The binder in this study covered a patch of the Piso0_002136 protein from Pichia sorbitophila where several loops meet short stretches of helix. Aromatic, aliphatic, polar and charged side chains all lie within this surface.

Target sequence: MFEFIKSWFQAEPVPESIKTEVKSLVDTNNIMVFSKSYCPYCQSTKSLLDKYSKNYKVVELDEVDNGSVMQRALQEMTGQRTVPNVFINKKHIGGNSDLQSLQAKGALASLIK

Starting sequence of the 63-residue minibinder: EERKRELAKLFKMYLEEELGIDLDPYFDKLTADEIEEVFFLYMRTRSPRKVMELIERRLRRKQ

The two are predicted to dock like this:
């Protein structure tokens, strides 16, 4: 077993309350965007979504106290460490490139509706 | 020069962990010296926002 992998698994566990909060955000919002305010790809994602809906929820992980822990919870749930991290109708979509790809295919509008 | 490139890889890994964003699209276009500049800016300021501003300025000069 690699020591750096072992170190990863020995990191402080994500509290159950944080996992519950992340799941609730995903489950209660048709479009959920986990974001960081300094991230240009997060701005691109918001700009794309603005074309389709005003009812998307954003959490800026750099502006909330538990943001880094929420980001670890998202990595555990989805395998995606980075922001933007987007869910539509409880399904993990991915990041900005995934949304742009869906738009290019003409599939994004039907997912949002 | 090779030593600088190897240090730049470590600086990138550290910054990716700290910022929580993928820096490959930005850092693939930066020199090792520019990556070092970005790293020490973060060490001085602890500001992800200033780091991204500097990265964008350096990328604009390359167009």
């Amino acid at each position: 077993m690699f020591e750096f992998i072992k170190s990863w698994f020995q990191a402080e566990p994500v509290p159950e309350s944080i996992k519950t909060e992340v799941k609730s955000l995903v489950d209660t919002n048709n479009i959920m965007v986990f974001s960081k305010s300094y991230c240009p790809y997060c701005q691109s994602t918001k700009s794309l979504l603005d074309k389709y809906s005003k009812n998307y929820k954003v959490v800026e992980l750099d502006e909330v106290d538990n943001g880094s822990v929420m980001q670890r919870a998202l990595q555990e749930m989805t395998g995606q460490r980075t922001v933007p991290n987007v869910f539509i109708n409880k399904k993990h979509i991915g990041g900005n490139s995934d949304l742009q790809s869906l738009q290019a295919k003409g599939a994004l509008a039907s997912l949002i509706k | 020069e090779e030593r600088k490139r190897e240090l730049a890889k470590l600086f990138k890994m550290y910054l990716e962990e700290e910022l929580g964003i993928d820096l490959d699209p930005y850092f693939d276009k930066l020199t090792a010296d520019e990556i070092e500049e970005v790293f020490f800016l973060y060490m001085r300021t602890r500001s992800p926002r200033k780091v991204m501003e500097l990265i964008e300025r350096r990328l604009r000069r390359k167009q």

All structures and binding outcomes here came from computer prediction, and none was measured in an experiment. The starting design, which the prediction could not place reliably on the target, served as the first running best. Every mutation was made in the binder.

## Trial 1: Met52Tyr

Met52, in the binder's fourth helix, had no dependable contacts. Replacing it with tyrosine was expected to hurt binding. The pose remained uncertain, offering no explanation, and the mutation was dropped.

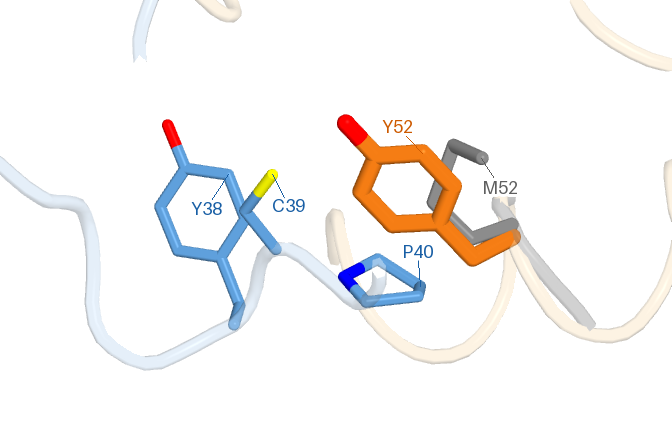
Met52Tyr by target Tyr38, Cys39 and Pro40, with the old binder overlaid on the new pose (old side chain gray, new orange, target blue). In every panel, a dashed line is a polar contact in that particular model; the description keeps to bonds found in a majority of the models.

## Trial 2: Glu17Lys + Pro25Val + Arg49Leu

These positions, in the first, second and fourth helices, likewise lacked known partners. Together the mutations were expected to hurt. No clear binding mode emerged, and the starting design stayed.

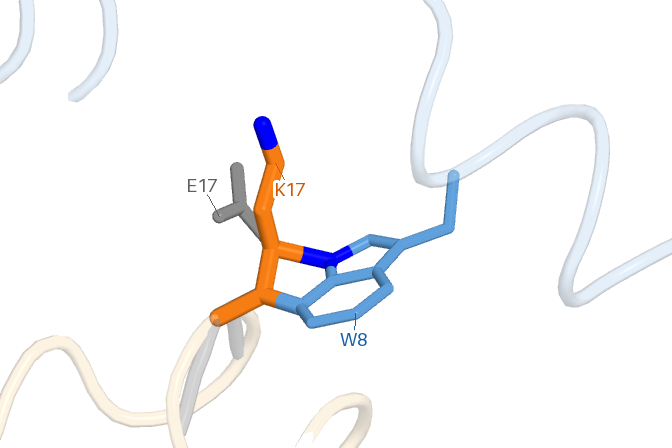
Glu17Lys by target Trp8, with the old binder overlaid on the new pose.

## Trial 3: Ile21Leu

Ile21 lay in the loop after the first helix, with no assignable contacts. Its isomer leucine was expected to make little difference and was not kept. A new branching pattern at the same size left the binder's placement unresolved.

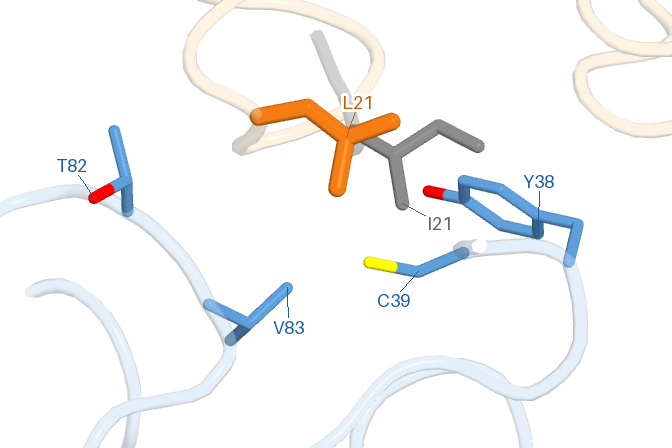
Ile21Leu by target Tyr38, Cys39, Thr82 and Val83.

## Trial 4: Glu16Ala + Glu17Pro + Ile21Val

Two first-helix glutamates and the loop isoleucine, none with established contacts, changed together. The set was expected to hurt and was discarded. Proline may have disturbed the helix, but with the pose still unsettled this was conjecture.

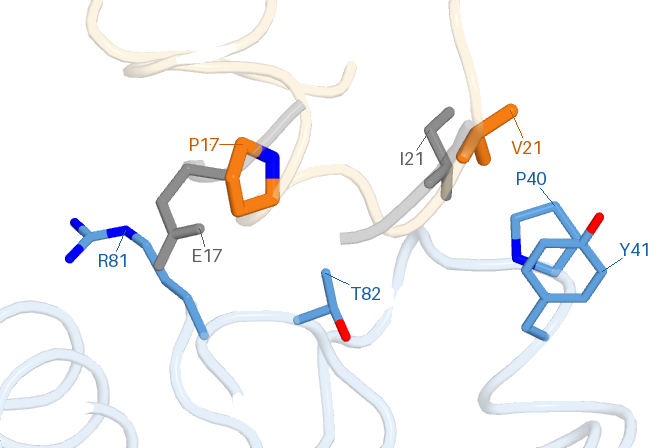
Glu17Pro and Ile21Val by target Pro40, Tyr41, Arg81 and Thr82, with the old binder overlaid on the new pose.

## Trial 5: Glu17Gln + Tyr26Gln + Pro48Lys

Polar side chains went into the first, second and fourth helices, where no partners were yet defined. The expected effect was to hurt binding, so the starting design remained. There were no trustworthy contacts to show why.

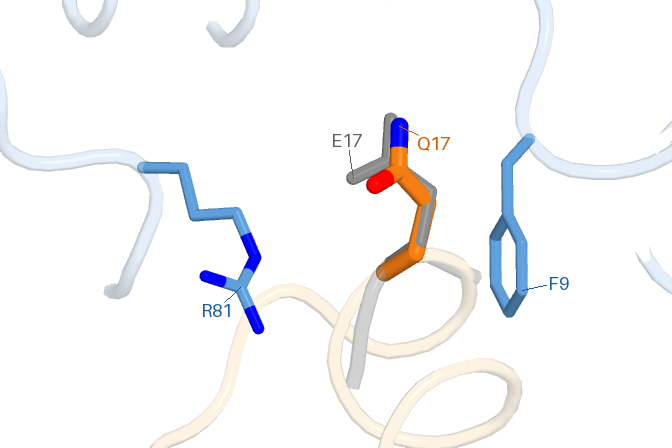
Glu17Gln by target Phe9 and Arg81, with the old binder overlaid on the new pose.

## Trial 6: Ile21Phe + Arg61Glu

Neither Ile21 in the loop nor Arg61 near the end of the fourth helix had reliable contacts. The pair was expected to help greatly and became the running best.

The binder now took a definite pose, with Phe21 resting against the target's Tyr38, Cys39, Pro40, Tyr41 and Val83. A broad, flat ring probably covered this largely nonpolar patch better than isoleucine, leucine or valine could. Glu61 found no lasting partner, although the two mutations were never separated.

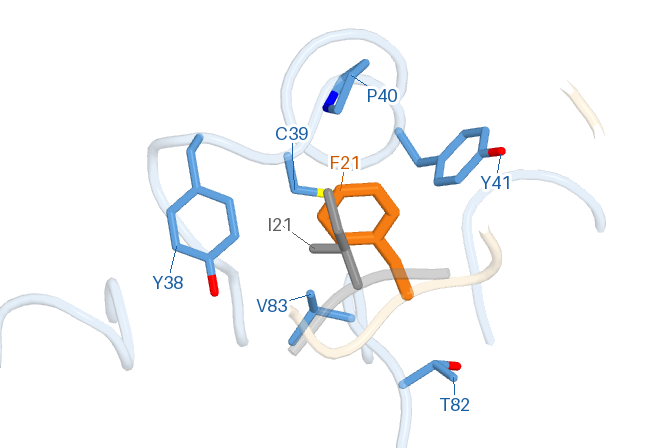
Ile21Phe by target Tyr38, Cys39, Pro40, Tyr41, Thr82 and Val83.

## Trial 7: Glu17Trp

Glu17, late in the first helix, only grazed the target's Arg81. Tryptophan here was expected to help, and it was carried forward.

Trp17 lay against the target's Trp8 and Arg81 and made a backbone hydrogen bond to the latter. An indole offers a wide face to both aromatic rings and arginine side chains, which plausibly outweighed the loss of a loosely placed negative charge.

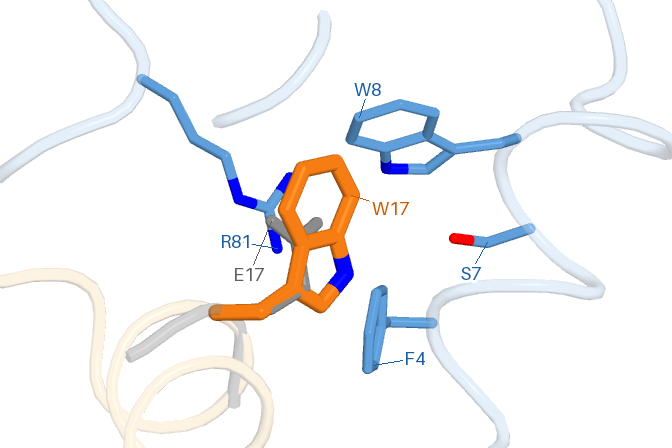
Glu17Trp by target Phe4, Ser7, Trp8 and Arg81.

## Trial 8: Trp17Lys + Phe21Gly

Trp17 had engaged the target's Trp8 and Arg81, while Phe21 covered Tyr38 through Tyr41. This combination was expected to hurt severely and was rejected. The binder lost its defined pose, probably because two large packing surfaces vanished at once.

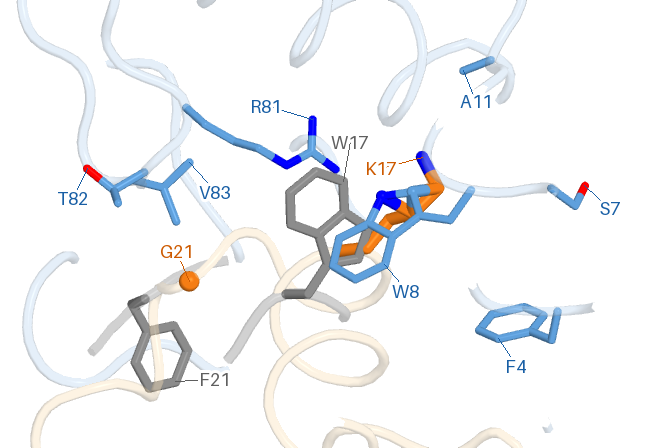
Phe21Gly and Trp17Lys by target Trp8, Arg81, Thr82, Val83 and nearby residues.

## Trial 9: Leu10Arg + Glu18Ser + Arg49Glu

In the first helix, Leu10 leaned on the target's Phe2, and Glu18 brushed Lys36 and Tyr38. Arg49 hydrogen-bonded to the target's Ser37. Changing all three was expected to hurt a great deal, and the running best stood.

Arg10 scarcely reached Phe2, and Ser18 made only glancing contacts. Glu49 met Tyr38 but brought its negative charge close to the target's Asp62. That repulsion and the lost nonpolar packing could both have contributed.

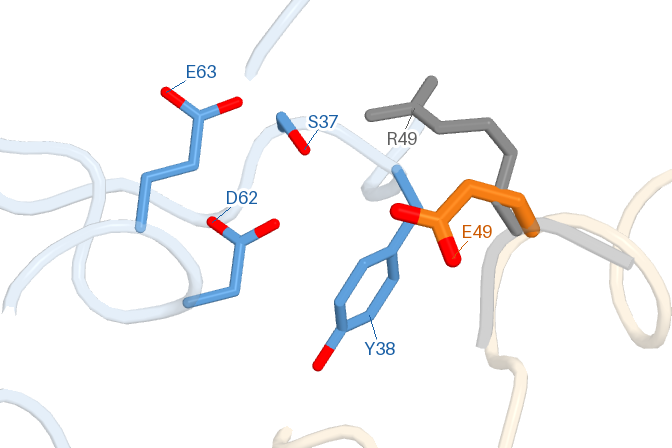
Arg49Glu by target Ser37, Tyr38, Asp62 and Glu63.

## Trial 10: Tyr14Trp + Tyr26Ile + Arg49Leu

Tyr14, in the first helix, touched the target's Glu3 and Phe4 and hydrogen-bonded to Glu3. Tyr26 sat on the target's Pro40, and Arg49 bonded to Ser37. The trio was expected to hurt badly and was set aside.

Trp14 retained only Phe4, Ile26 left Pro40 for a faint contact with Tyr41, and Leu49 settled on Tyr38. The new packing apparently could not repay two lost hydrogen bonds and the ring over the proline.

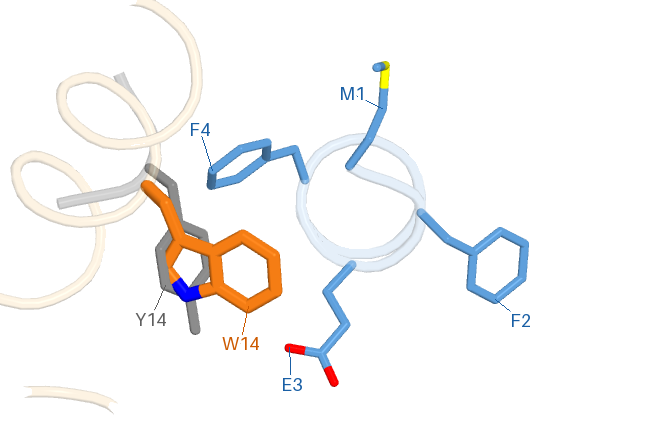
Tyr14Trp by target Met1, Phe2, Glu3 and Phe4.

## Trial 11: Leu19Arg + Phe39Gln

Leu19, closing the first helix, lay against the target's Tyr38 and formed backbone hydrogen bonds to Lys36 and Tyr38. Phe39, in the third helix, contacted the target's Phe2. These mutations were expected to hurt heavily and were not retained.

No dependable pose survived. Polar replacements for two hydrophobic residues may have damaged the interface, the binder's own core, or both.

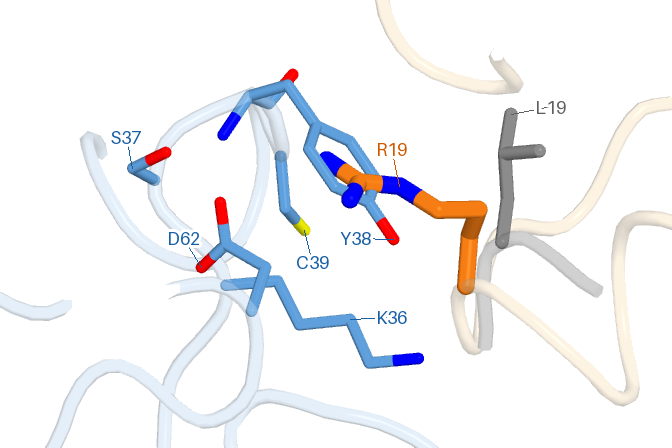
Leu19Arg by target Lys36 through Cys39 and Asp62, with the variant overlaid on the earlier pose.

## Trial 12: Arg46Trp + Arg49Ser

Arg46, in the loop before the fourth helix, formed a salt bridge with the target's Glu3, and Arg49 still bonded to Ser37. Exchanging both was expected to hurt sharply, so they stayed.

Trp46 had no persistent contact, and Ser49 hardly reached Tyr38. The binder's Met52 gained packing on Tyr38, seemingly too little to offset the two lost polar interactions.

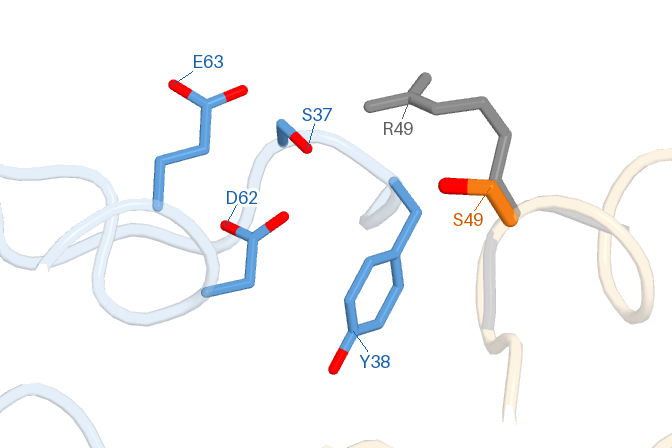
Arg49Ser by target Ser37, Tyr38, Asp62 and Glu63.

## Trial 13: Asp24Thr + Tyr26Phe + Arg49Lys

In the second helix, Asp24 had no stable partner and Tyr26 rested on the target's Pro40, while Arg49 in the fourth bonded to Ser37. The three mutations were expected to help, giving a new running best.

Phe26 spanned the target's Pro40 and Tyr41. Lys49 lay along Tyr38 and formed a salt bridge with Glu63, Met52 also came onto Tyr38, and Thr24 remained unengaged. Lysine's hydrocarbon stem and charged tip plausibly suited an aromatic ring beside an acid, though no mutation could be credited alone.

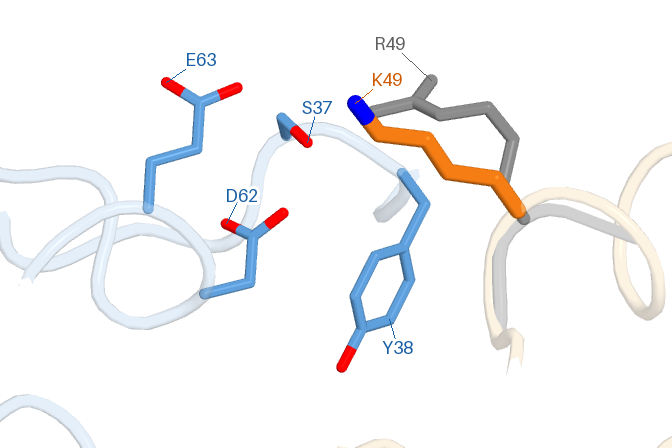
Arg49Lys by target Ser37, Tyr38, Asp62 and Glu63.

## Trial 14: Phe21Ala + Asp22Asn + Met52Phe

Phe21 covered the target's Tyr38 through Tyr41, its loop neighbor Asp22 made a backbone hydrogen bond to Tyr41, and Met52 touched Tyr38 and Pro40. The variant was expected to hurt greatly and was abandoned.

The pose became uncertain again. Removal of the Phe21 ring, shared with trial 8, was the likeliest cause, but both trials included other mutations.

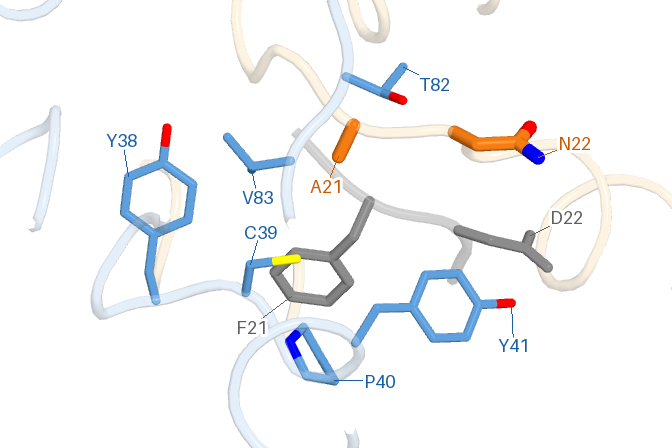
Phe21Ala and Asp22Asn by target Tyr38 through Tyr41, Thr82 and Val83.

## Trial 15: Asp22Trp

Asp22 met the target through its backbone hydrogen bond to Tyr41. Tryptophan was expected to hurt here, and aspartate stayed.

Trp22 kept that bond and added packing on the target's Thr82, so the contacts did not explain the loss. Aspartate may have suited the shape of the loop better.

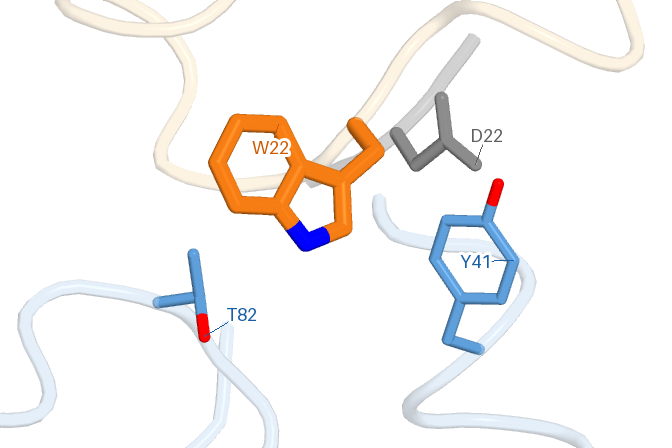
Asp22Trp by target Tyr41 and Thr82.

## Trial 16: Met13Glu

Met13, in the first helix, made no regular contact with the target. Glutamate was expected neither to help nor to hurt and was not adopted. It too stayed clear of the target, which probably explained the tolerance.

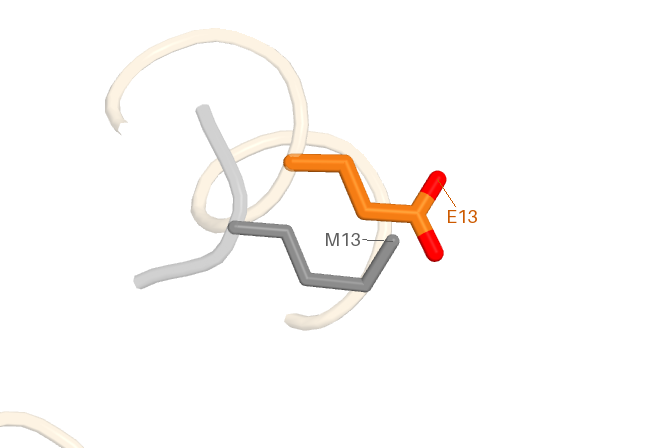
Met13Glu, with no target residue near enough to draw.

## Trial 17: Asp22Asn + Phe26Trp + Lys49Ile

Asp22 bonded through the backbone to the target's Tyr41, Phe26 covered Pro40 and Tyr41, and Lys49 engaged Tyr38 and Glu63. This set was expected to hurt, leaving the running best unchanged.

Asn22 and Trp26 preserved their predecessors' contacts. Ile49 still met Tyr38 but could not pair with Glu63, making the missing salt bridge a plausible, though not isolated, cause.

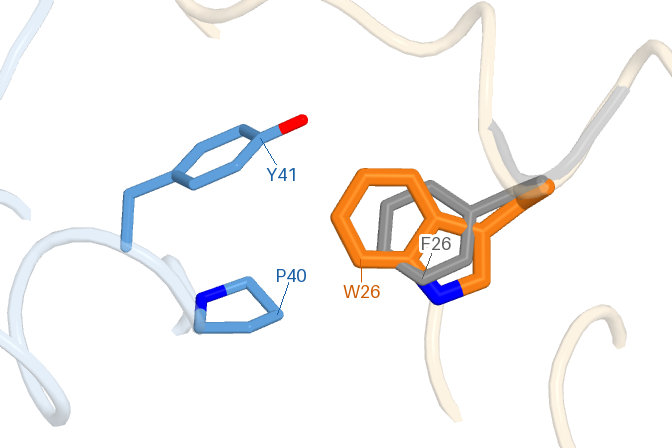
Phe26Trp by target Pro40 and Tyr41, with the old binder overlaid on the new pose.

## The final design and its target

The best design overall came from trial 13 and carried Glu17Trp + Ile21Phe + Asp24Thr + Tyr26Phe + Arg49Lys + Arg61Glu. Its interface was confidently modelled, and it was expected to bind far better than the start.

Final sequence: EERKRELAKLFKMYLEWELGFDLTPFFDKLTADEIEEVFFLYMRTRSPKKVMELIERRLREKQ

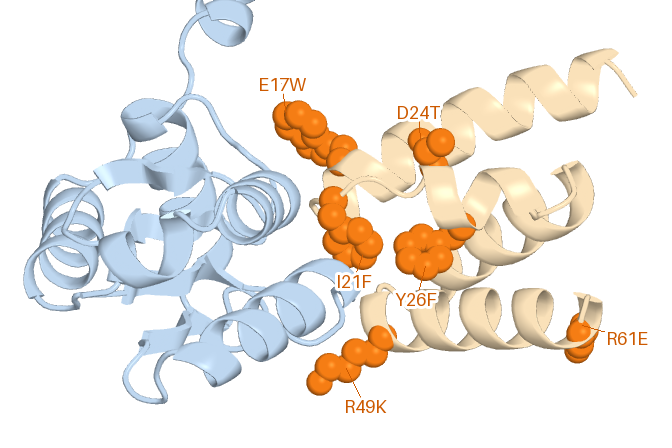
The final complex, with the target pale blue, the binder pale orange and side chains that differ from the start as orange spheres.

The predictions favored nonpolar cover for the target's Tyr38 through Tyr41. The binder supplied phenylalanine at 21 across that stretch and at 26 over Pro40 and Tyr41, with Leu19, Pro48 and Met52 against Tyr38. Backbone hydrogen bonds tied binder Leu19 to the target's Lys36 and Tyr38, Gly20 to Val83, and Asp22 to Tyr41. At the edges, the predictions favored tryptophan at 17 against the target's Arg81 and a long, positive side chain at 49 within reach of Glu63.

On evidence drawn mostly from combined mutations, they disfavored small residues at 21, acidic or uncharged ones at 49, polar replacements for Leu10, Leu19 and Phe39, and the loss of Tyr14 or Arg46. Tryptophan at 22 was disfavored on its own, despite the packing it added.